Side-chain replacements in an antibody Fv against contactin-6

The starting design is an antibody Fv modelled against the strands and loops of a fibronectin type-III domain from mouse contactin-6. All structures and binding effects described here are computed, not observed.

Target sequence: APRGTSVQSFSASEMEVSWNAIAWNRNTGRVLGYEVLYWTDNSKESMIGKIRVSGNVTTKNITGLRANTIYFASVRAYNTAGTGPSSLPVNVTTKKS

Starting design: VH: QVQLQESGPGLVKPSETLSLTCTVSGFTSDLDYDHWVRQAPGKGLEWLGVIDKYGEADYNTPFTSRLTISVDTSKNQFSLKLSSVTAADTAVYYCARQSLTTIPHWGQGTLVTVSS VL: EIVLTQSPDFQSVTPKEKVTITCRASQSVGQSVHWYQQKPDQSPKLLIKHASLSVSGIPSRFSGSGSGTDFTLTINSLEAEDAATYYCQQTHSLPYTFGQGTKLEIK

Modelled complex:
Amino acid sequence: APRGTSVQSFSASEMEVSWNAIAWNRNTGRVLGYEVLYWTDNSKESMIGKIRVSGNVTTKNITGLRANTIYFASVRAYNTAGTGPSSLPVNVTTKKS
Amino acid sequence: QVQLQESGPGLVKPSETLSLTCTVSGFTSDLDYDHWVRQAPGKGLEWLGVIDKYGEADYNTPFTSRLTISVDTSKNQFSLKLSSVTAADTAVYYCARQSLTTIPHWGQGTLVTVSS
Amino acid sequence: EIVLTQSPDFQSVTPKEKVTITCRASQSVGQSVHWYQQKPDQSPKLLIKHASLSVSGIPSRFSGSGSGTDFTLTINSLEAEDAATYYCQQTHSLPYTFGQGTKLEIK
Repeated sequence: APRGTSVQSFSASEMEVSWNAIAWNRNTGRVLGYEVLYWTDNSKESMIGKIRVSGNVTTKNITGLRANTIYFASVRAYNTAGTGPSSLPVNVTTKKS
Repeated sequence: QVQLQESGPGLVKPSETLSLTCTVSGFTSDLDYDHWVRQAPGKGLEWLGVIDKYGEADYNTPFTSRLTISVDTSKNQFSLKLSSVTAADTAVYYCARQSLTTIPHWGQGTLVTVSS
Repeated sequence: EIVLTQSPDFQSVTPKEKVTITCRASQSVGQSVHWYQQKPDQSPKLLIKHASLSVSGIPSRFSGSGSGTDFTLTINSLEAEDAATYYCQQTHSLPYTFGQGTKLEIK
């Protein structure tokens, strides 16, 4: 799992998720990219938002969020064989509109 | 729904390794995290570490040299090994599952006494 | 490591009264504080998640508030069954930590 995952929100509709790149000493081949997962409290697993970014990216600004709402985020790496482990969730509450 | 049960010896001799297994009923997803927590008699709760289904673990700092958490997904189990135990390691040991957004599920706990 | 300090350590309370337990974090934990109730010989039971969100099956007399470093659990009309030890927990950063606990007794 990516280390150092964090999230901040500076607006009523956005949050910025950041993480550290997967360490070079992994034994599983090249990371193609990262998948950012996001959801709200009590979301079903099928309703989790998912956004993929390239392997040279360690931050993602997620938009279209509801105001004054707690959002959770997690990040996992992927390659041609599938996804790796997800980071422990972090959370932030978007600003009031 | 999800149930967790700790198992293992209730008595361990000093300097030996404390070994416990938590058996989990129910499906494990990519976003489930399994924790070990302990509570010495009359004391508060102490978080020991966490593992995911892929075997990636994180440990509380005082335990990094003595503690190993592992997972066996084929048996729906995760385990704790704490080496070089002393009387200070006497505690009730709990396993718990942190699911995506639901409340965590705790085992009933098992007392492990470290005594000669 | 983030240290959580609860206050008070112990409180003896009359039924029907309002009880307030506080939890102070040594550095900001946002809203990532959770409150547990533990009765003797039982596993901890989650009461409040993410500082103030309700948990299904928990009586409405339990409520929580706070963000950053200062958090409060409130029991608005104490019942006899609420005699227990209460713990706050932070999950903002590893290692996760618990407060030292607050024991409530009923007069």

Numbering is sequential along each chain, and binder residues are marked VH or VL. VH Tyr33, VH Tyr54 and VL Leu94 cover the target loop from Pro85 to Pro89. In CDR-H3, VH Leu100 and Thr101 rest on target Trp39, while VH Leu31 meets target Leu37. Salt bridges join VH Asp30 to target Arg76, VH Asp58 to target Arg3, and VL Lys49 to target Asp41. This design is the first running best.

1. For the VH Tyr33 to Trp mutant, predicted affinity improves. In CDR-H1, the tyrosine hydrogen-bonds to the backbone of target Ser86 and Ser87 and lies against Leu88 and Pro89. Tryptophan gives up those bonds but packs along the whole stretch, so its broader ring may cover the loop better. The replacement is carried forward.

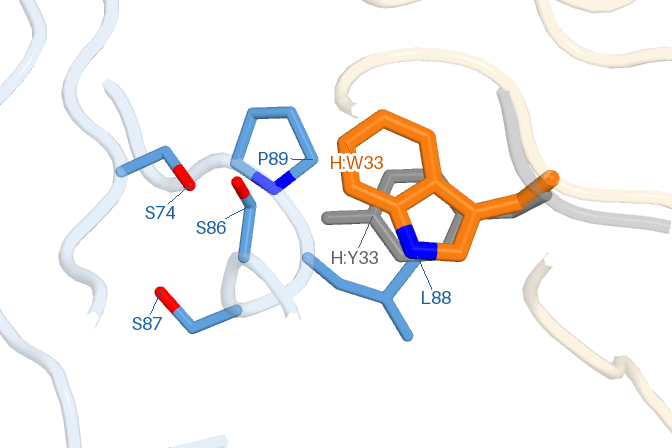
VH Tyr33 to Trp, with the old side chain gray, the new one orange, and target Ser74 and Ser86 to Pro89 blue. Here and below, any dashes link polar atoms that lie close in one sampled model; the discussion ignores those that don't recur across predictions.

2. The pair VH Leu100 to Arg and VL Tyr96 to Trp is predicted to roughly match the running best. Arginine keeps the packing against target Trp39, reaches Ile48, and adds hydrogen bonds to Trp39 and the Ser43 backbone. In CDR-L3, tryptophan loses the tyrosine's faint contact with target Leu88. The effects may cancel or both be small, and neither replacement is kept.

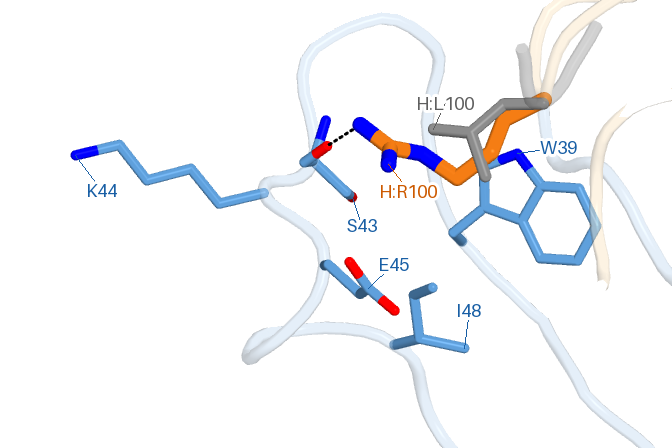
VH Leu100 to Arg beside target Trp39, Ser43, Glu45 and Ile48.

3. VH Gln98 to Tyr and VL Tyr96 to Ile, when placed in the running best, shift predicted binding sharply for the worse. Both original residues only graze the target around Leu88, and neither successor makes a lasting contact. The contacts do not explain so large a loss.

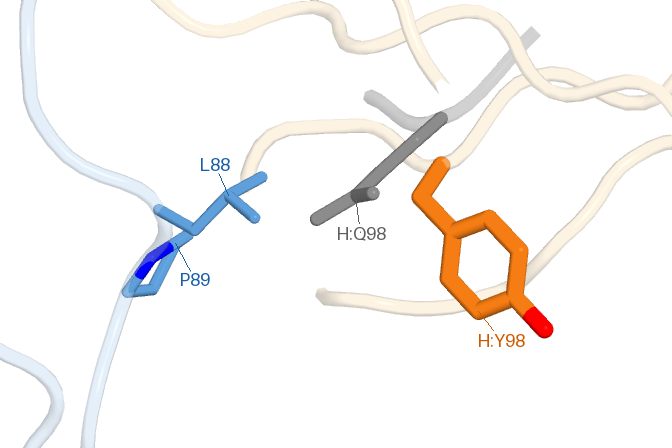
VH Gln98 to Tyr with target Leu88 and Pro89.

4. With VH Thr101 to Phe, the modelled grip on the target loosens. Threonine sits against target Trp39 and Phe72, whereas phenylalanine lies against Lys44, Glu45 and Ile48. VH Asp30 also loses its salt bridge, and VL His50 parts from target Ile70. The ring may be too large for the threonine's place, shifting the binder.

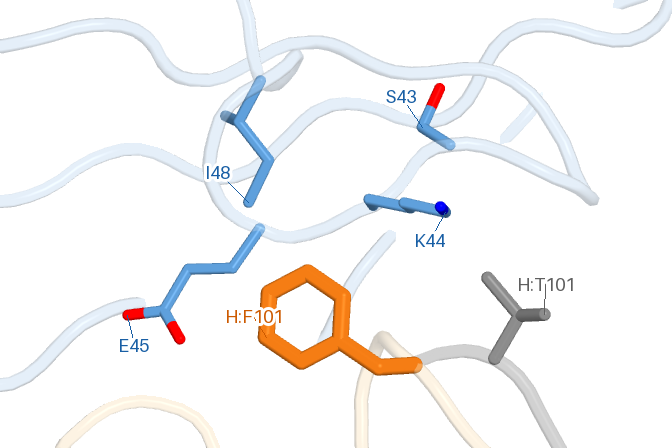
VH Thr101 to Phe near target Lys44, Glu45 and Ile48, with the old binder superimposed on the new pose.

5. Predicted binding with VH Asp52 to Phe improves. This CDR-H2 aspartate scarcely reaches target Pro85, but phenylalanine packs against Ala1, Ser87 and Leu88. Nearby, VH Trp33 gains a hydrogen bond to the target Ser86 backbone, and VH Lys53 takes over target Pro85 from VH Glu56, which now pairs with target Arg3. A ring probably suits this largely nonpolar patch better than a carboxylate. The replacement is carried forward.

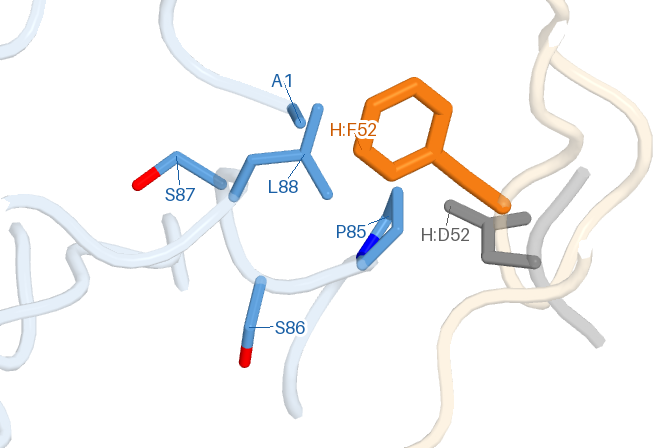
VH Asp52 to Phe with target Ala1 and Pro85 to Leu88.

6. For the mutant combining VH Leu100 to Arg and VL Gln31 to Ile, computed affinity rises. Leucine contacts target Trp39 and Glu45. Arginine packs against target Trp39 and Ile48, hydrogen-bonds to the Ser43 backbone and forms a salt bridge with Glu45, as befits a long chain with a charged tip. In CDR-L1, isoleucine trades a hydrogen bond to target Thr93 for nonpolar contact with Ile70. Neither replacement is tested alone, so the credit belongs to the pair, and both are carried forward.

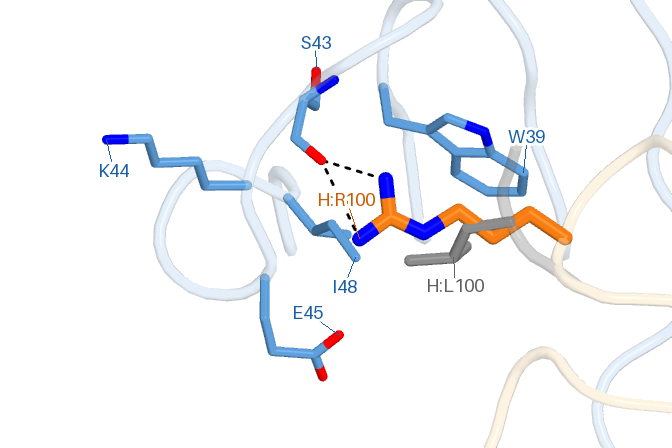
VH Leu100 to Arg among target Trp39, Ser43, Glu45 and Ile48.

7. VL Ser32 to Ala is predicted to underperform the running best. The CDR-L1 serine hydrogen-bonds to target Asn91, which alanine only brushes. Since the replacement removes just the hydroxyl, that bond is the likely difference.

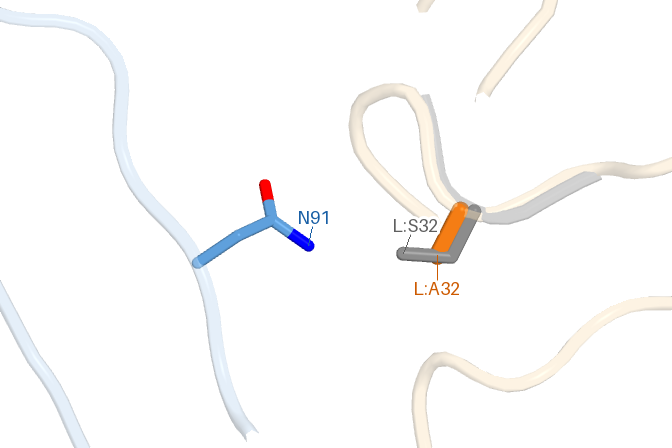
VL Ser32 to Ala beside target Asn91.

8. Placing VH Arg100 to Asn and VL His50 to Asn in the running best causes a large unfavorable shift in computed binding. The shorter VH side chain contacts and hydrogen-bonds to target Trp39 but no longer reaches Ser43, Glu45 or Ile48. In CDR-L2, VL Asn50 keeps target Phe72 and adds a hydrogen bond to Asn91. Despite some new packing elsewhere, VH Leu31 leaves target Leu37 and VH Thr101 leaves target Trp39. Thinner coverage of this patch may be responsible, though the replacements cannot be judged separately.

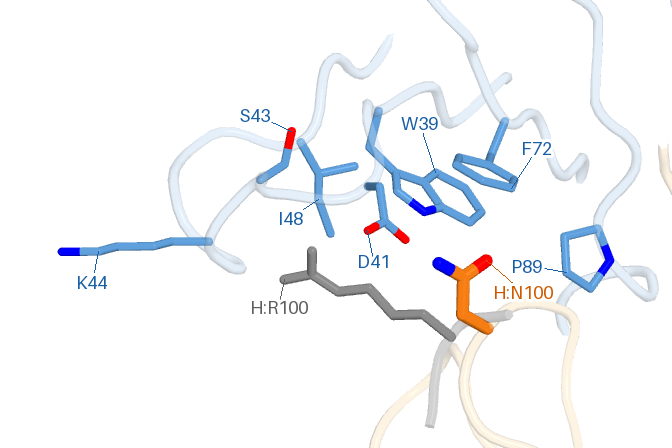
VH Arg100 to Asn with target Trp39, Ser43, Ile48 and Phe72.

9. With VH Asp30 to Phe, the predicted grip neither tightens nor loosens appreciably. The CDR-H1 salt bridge to target Arg76 gives way to packing against Leu37, Glu45, Lys50 and Arg76, while the main-chain bond to Ser86 survives. Other contacts lapse, including the salt bridge from VH Arg100 to target Glu45. Gains and losses appear to balance, and VH Asp30 stays.

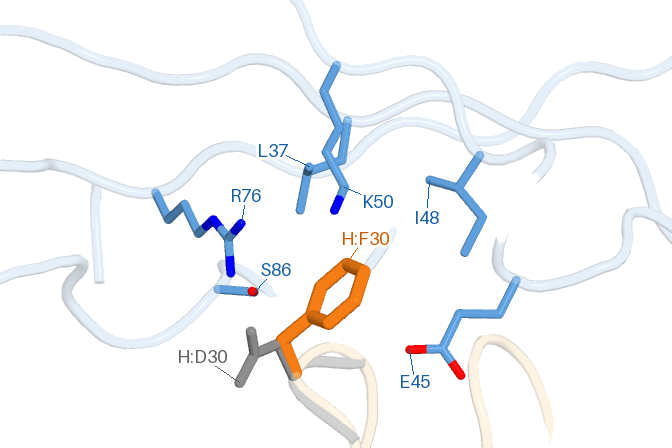
VH Asp30 to Phe among target Leu37, Glu45, Lys50 and Arg76.

10. Predicted binding with VH Leu31 to Gly and VL Ile31 to Val worsens greatly. Beforehand, the leucine rests on target Leu37 and Trp39, and the isoleucine on target Ile70. The mutant cannot be placed reliably on the target, so its contacts are unknown. Both replacements remove nonpolar surface and glycine may loosen CDR-H1, but these explanations are tentative.

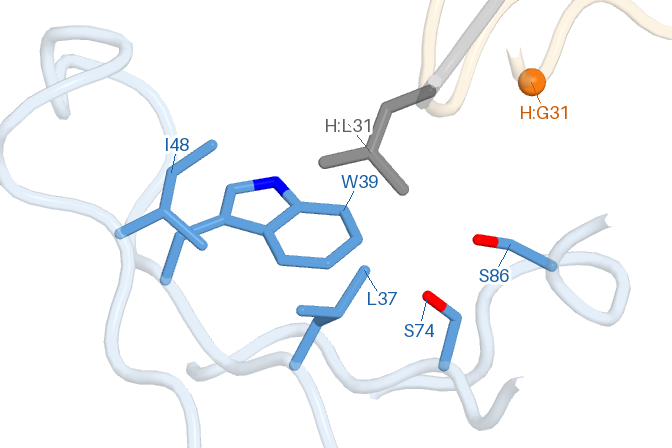
VH Leu31 to Gly with target Leu37, Trp39 and Ile48.

11. For the VH Leu31 to Gln and VH Arg100 to Gly mutant, expected affinity declines steeply. Glutamine retains target Trp39 but loses Leu37. Glycine gives up all the arginine's contacts and merely skims target Pro89. VH Asp30 and Lys53 also lose contacts with target Ser86 and Pro85, respectively. Either replacement could be costly, as both strip packing from around target Trp39.

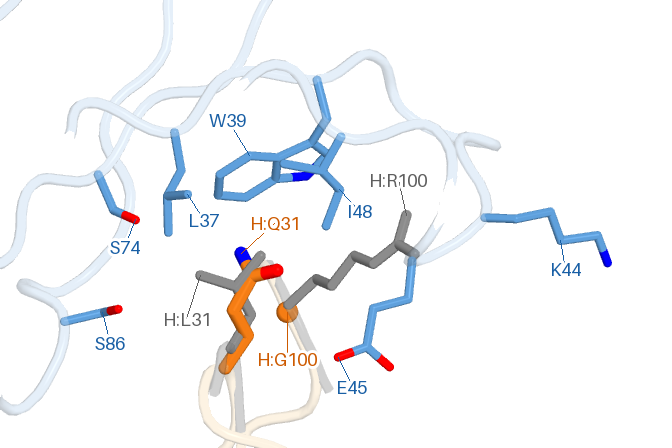
VH Leu31 to Gln and VH Arg100 to Gly with target Leu37, Trp39, Glu45 and Ile48.

12. VH Phe52 to Tyr is computed to stand about level with the running best. Both rings lie against target Ala1 and Leu88, suggesting that the ring does the work and the hydroxyl adds little. Phenylalanine stays.

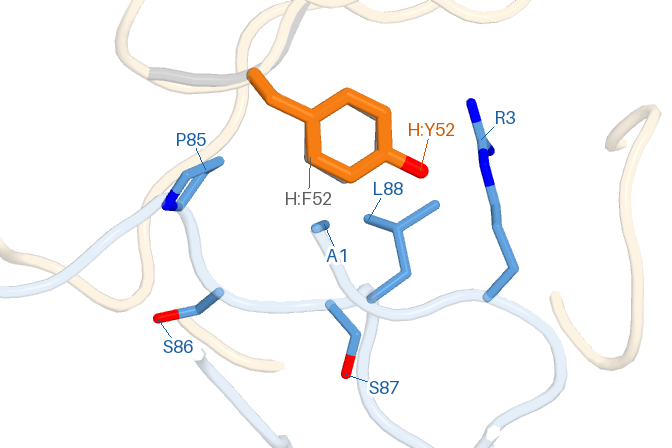
VH Phe52 to Tyr beside target Ala1, Arg3 and Leu88.

13. VH Trp33 to Tyr, when placed in the running best, leaves predicted binding about where it was. Tyrosine now covers target Ser86 to Pro89 as tryptophan does and adds a hydrogen bond to the Ser87 backbone, although VH Lys53 loses target Pro85. Tryptophan's advantage in mutant 1 thus seems to depend on the surrounding residues, which have since changed. Tryptophan stays.

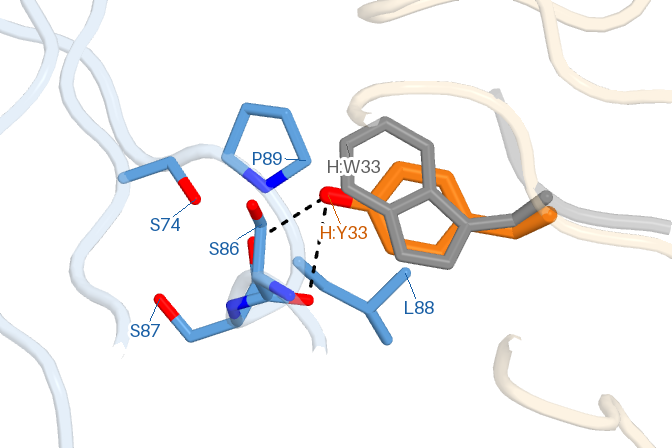
VH Trp33 to Tyr along target Ser86 to Pro89.

14. With VH Val50 to Trp and VH Arg100 to Tyr, the modelled grip loosens markedly. Tyrosine holds target Trp39 and Ile48 but lacks the arginine's polar links to Ser43 and Glu45. In CDR-H2, tryptophan exchanges a glancing contact with target Leu88 for one with Ser86. VH Phe52 also loses target Leu88, and VH Leu31 loses target Trp39. Crowding in CDR-H2, the missing polar links, or both may be responsible.

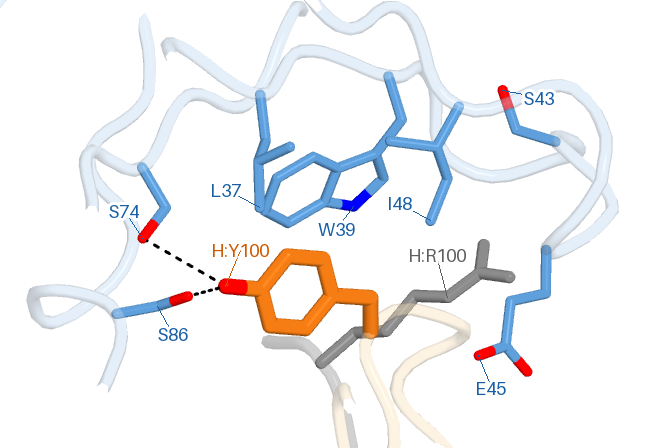
VH Arg100 to Tyr among target Trp39, Ser43, Glu45 and Ile48.

15. Predicted binding with VH Asp58 to Gln holds about steady. The CDR-H2 salt bridge to target Arg3 dwindles to a marginal contact. It may be dispensable because VH Glu56 pairs with the same arginine. Aspartate stays.

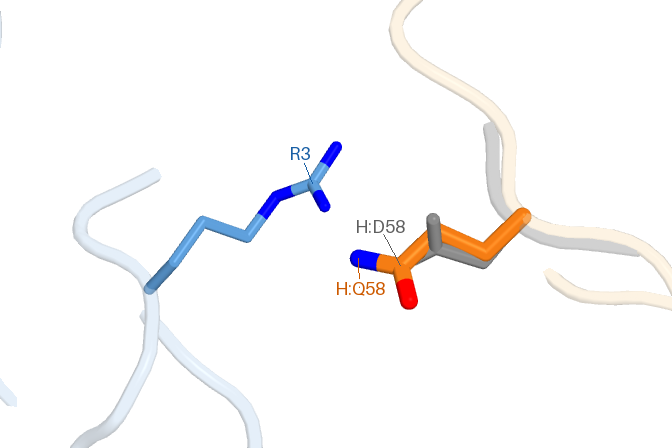
VH Asp58 to Gln beside target Arg3.

The best design overall is mutant 6, which is predicted to bind far better than the start. It carries VH Tyr33 to Trp, VH Asp52 to Phe, VH Leu100 to Arg and VL Gln31 to Ile.

Final design: VH: QVQLQESGPGLVKPSETLSLTCTVSGFTSDLDWDHWVRQAPGKGLEWLGVIFKYGEADYNTPFTSRLTISVDTSKNQFSLKLSSVTAADTAVYYCARQSRTTIPHWGQGTLVTVSS VL: EIVLTQSPDFQSVTPKEKVTITCRASQSVGISVHWYQQKPDQSPKLLIKHASLSVSGIPSRFSGSGSGTDFTLTINSLEAEDAATYYCQQTHSLPYTFGQGTKLEIK

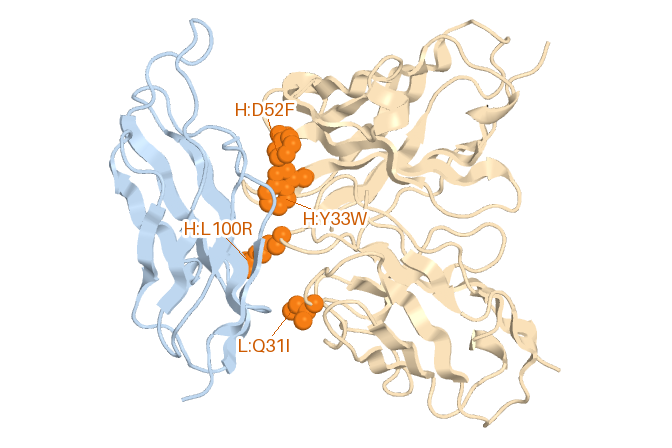
The final complex, with the target pale blue, the binder pale orange and the side chains that differ from the start as orange spheres.

Against this target, the predictions favor covering both the Pro85 to Pro89 loop and the patch around Trp39. The loop suits aromatic residues: Phe or Tyr at VH 52, and Trp at VH 33, where Tyr serves about equally in the final design. The patch suits nonpolar Leu at VH 31, compact Thr at VH 101 and long, positive Arg at VH 100, accompanied by Ile at VL 31 against target Ile70. Support for VH 31, VH 100 and VL 31 comes only from paired replacements. A hydroxyl at VL 32 is favored opposite target Asn91, whereas the salt bridges at VH 30 and VH 58 can each be exchanged at little predicted cost.

The predictions disfavor a bulky ring at VH 101, alanine at VL 32, and the combinations that put Gly or Gln at VH 31 or Asn, Gly or Tyr at VH 100. They also favor leaving VH Gln98 and VL Tyr96 in place, however slight their contact with the target.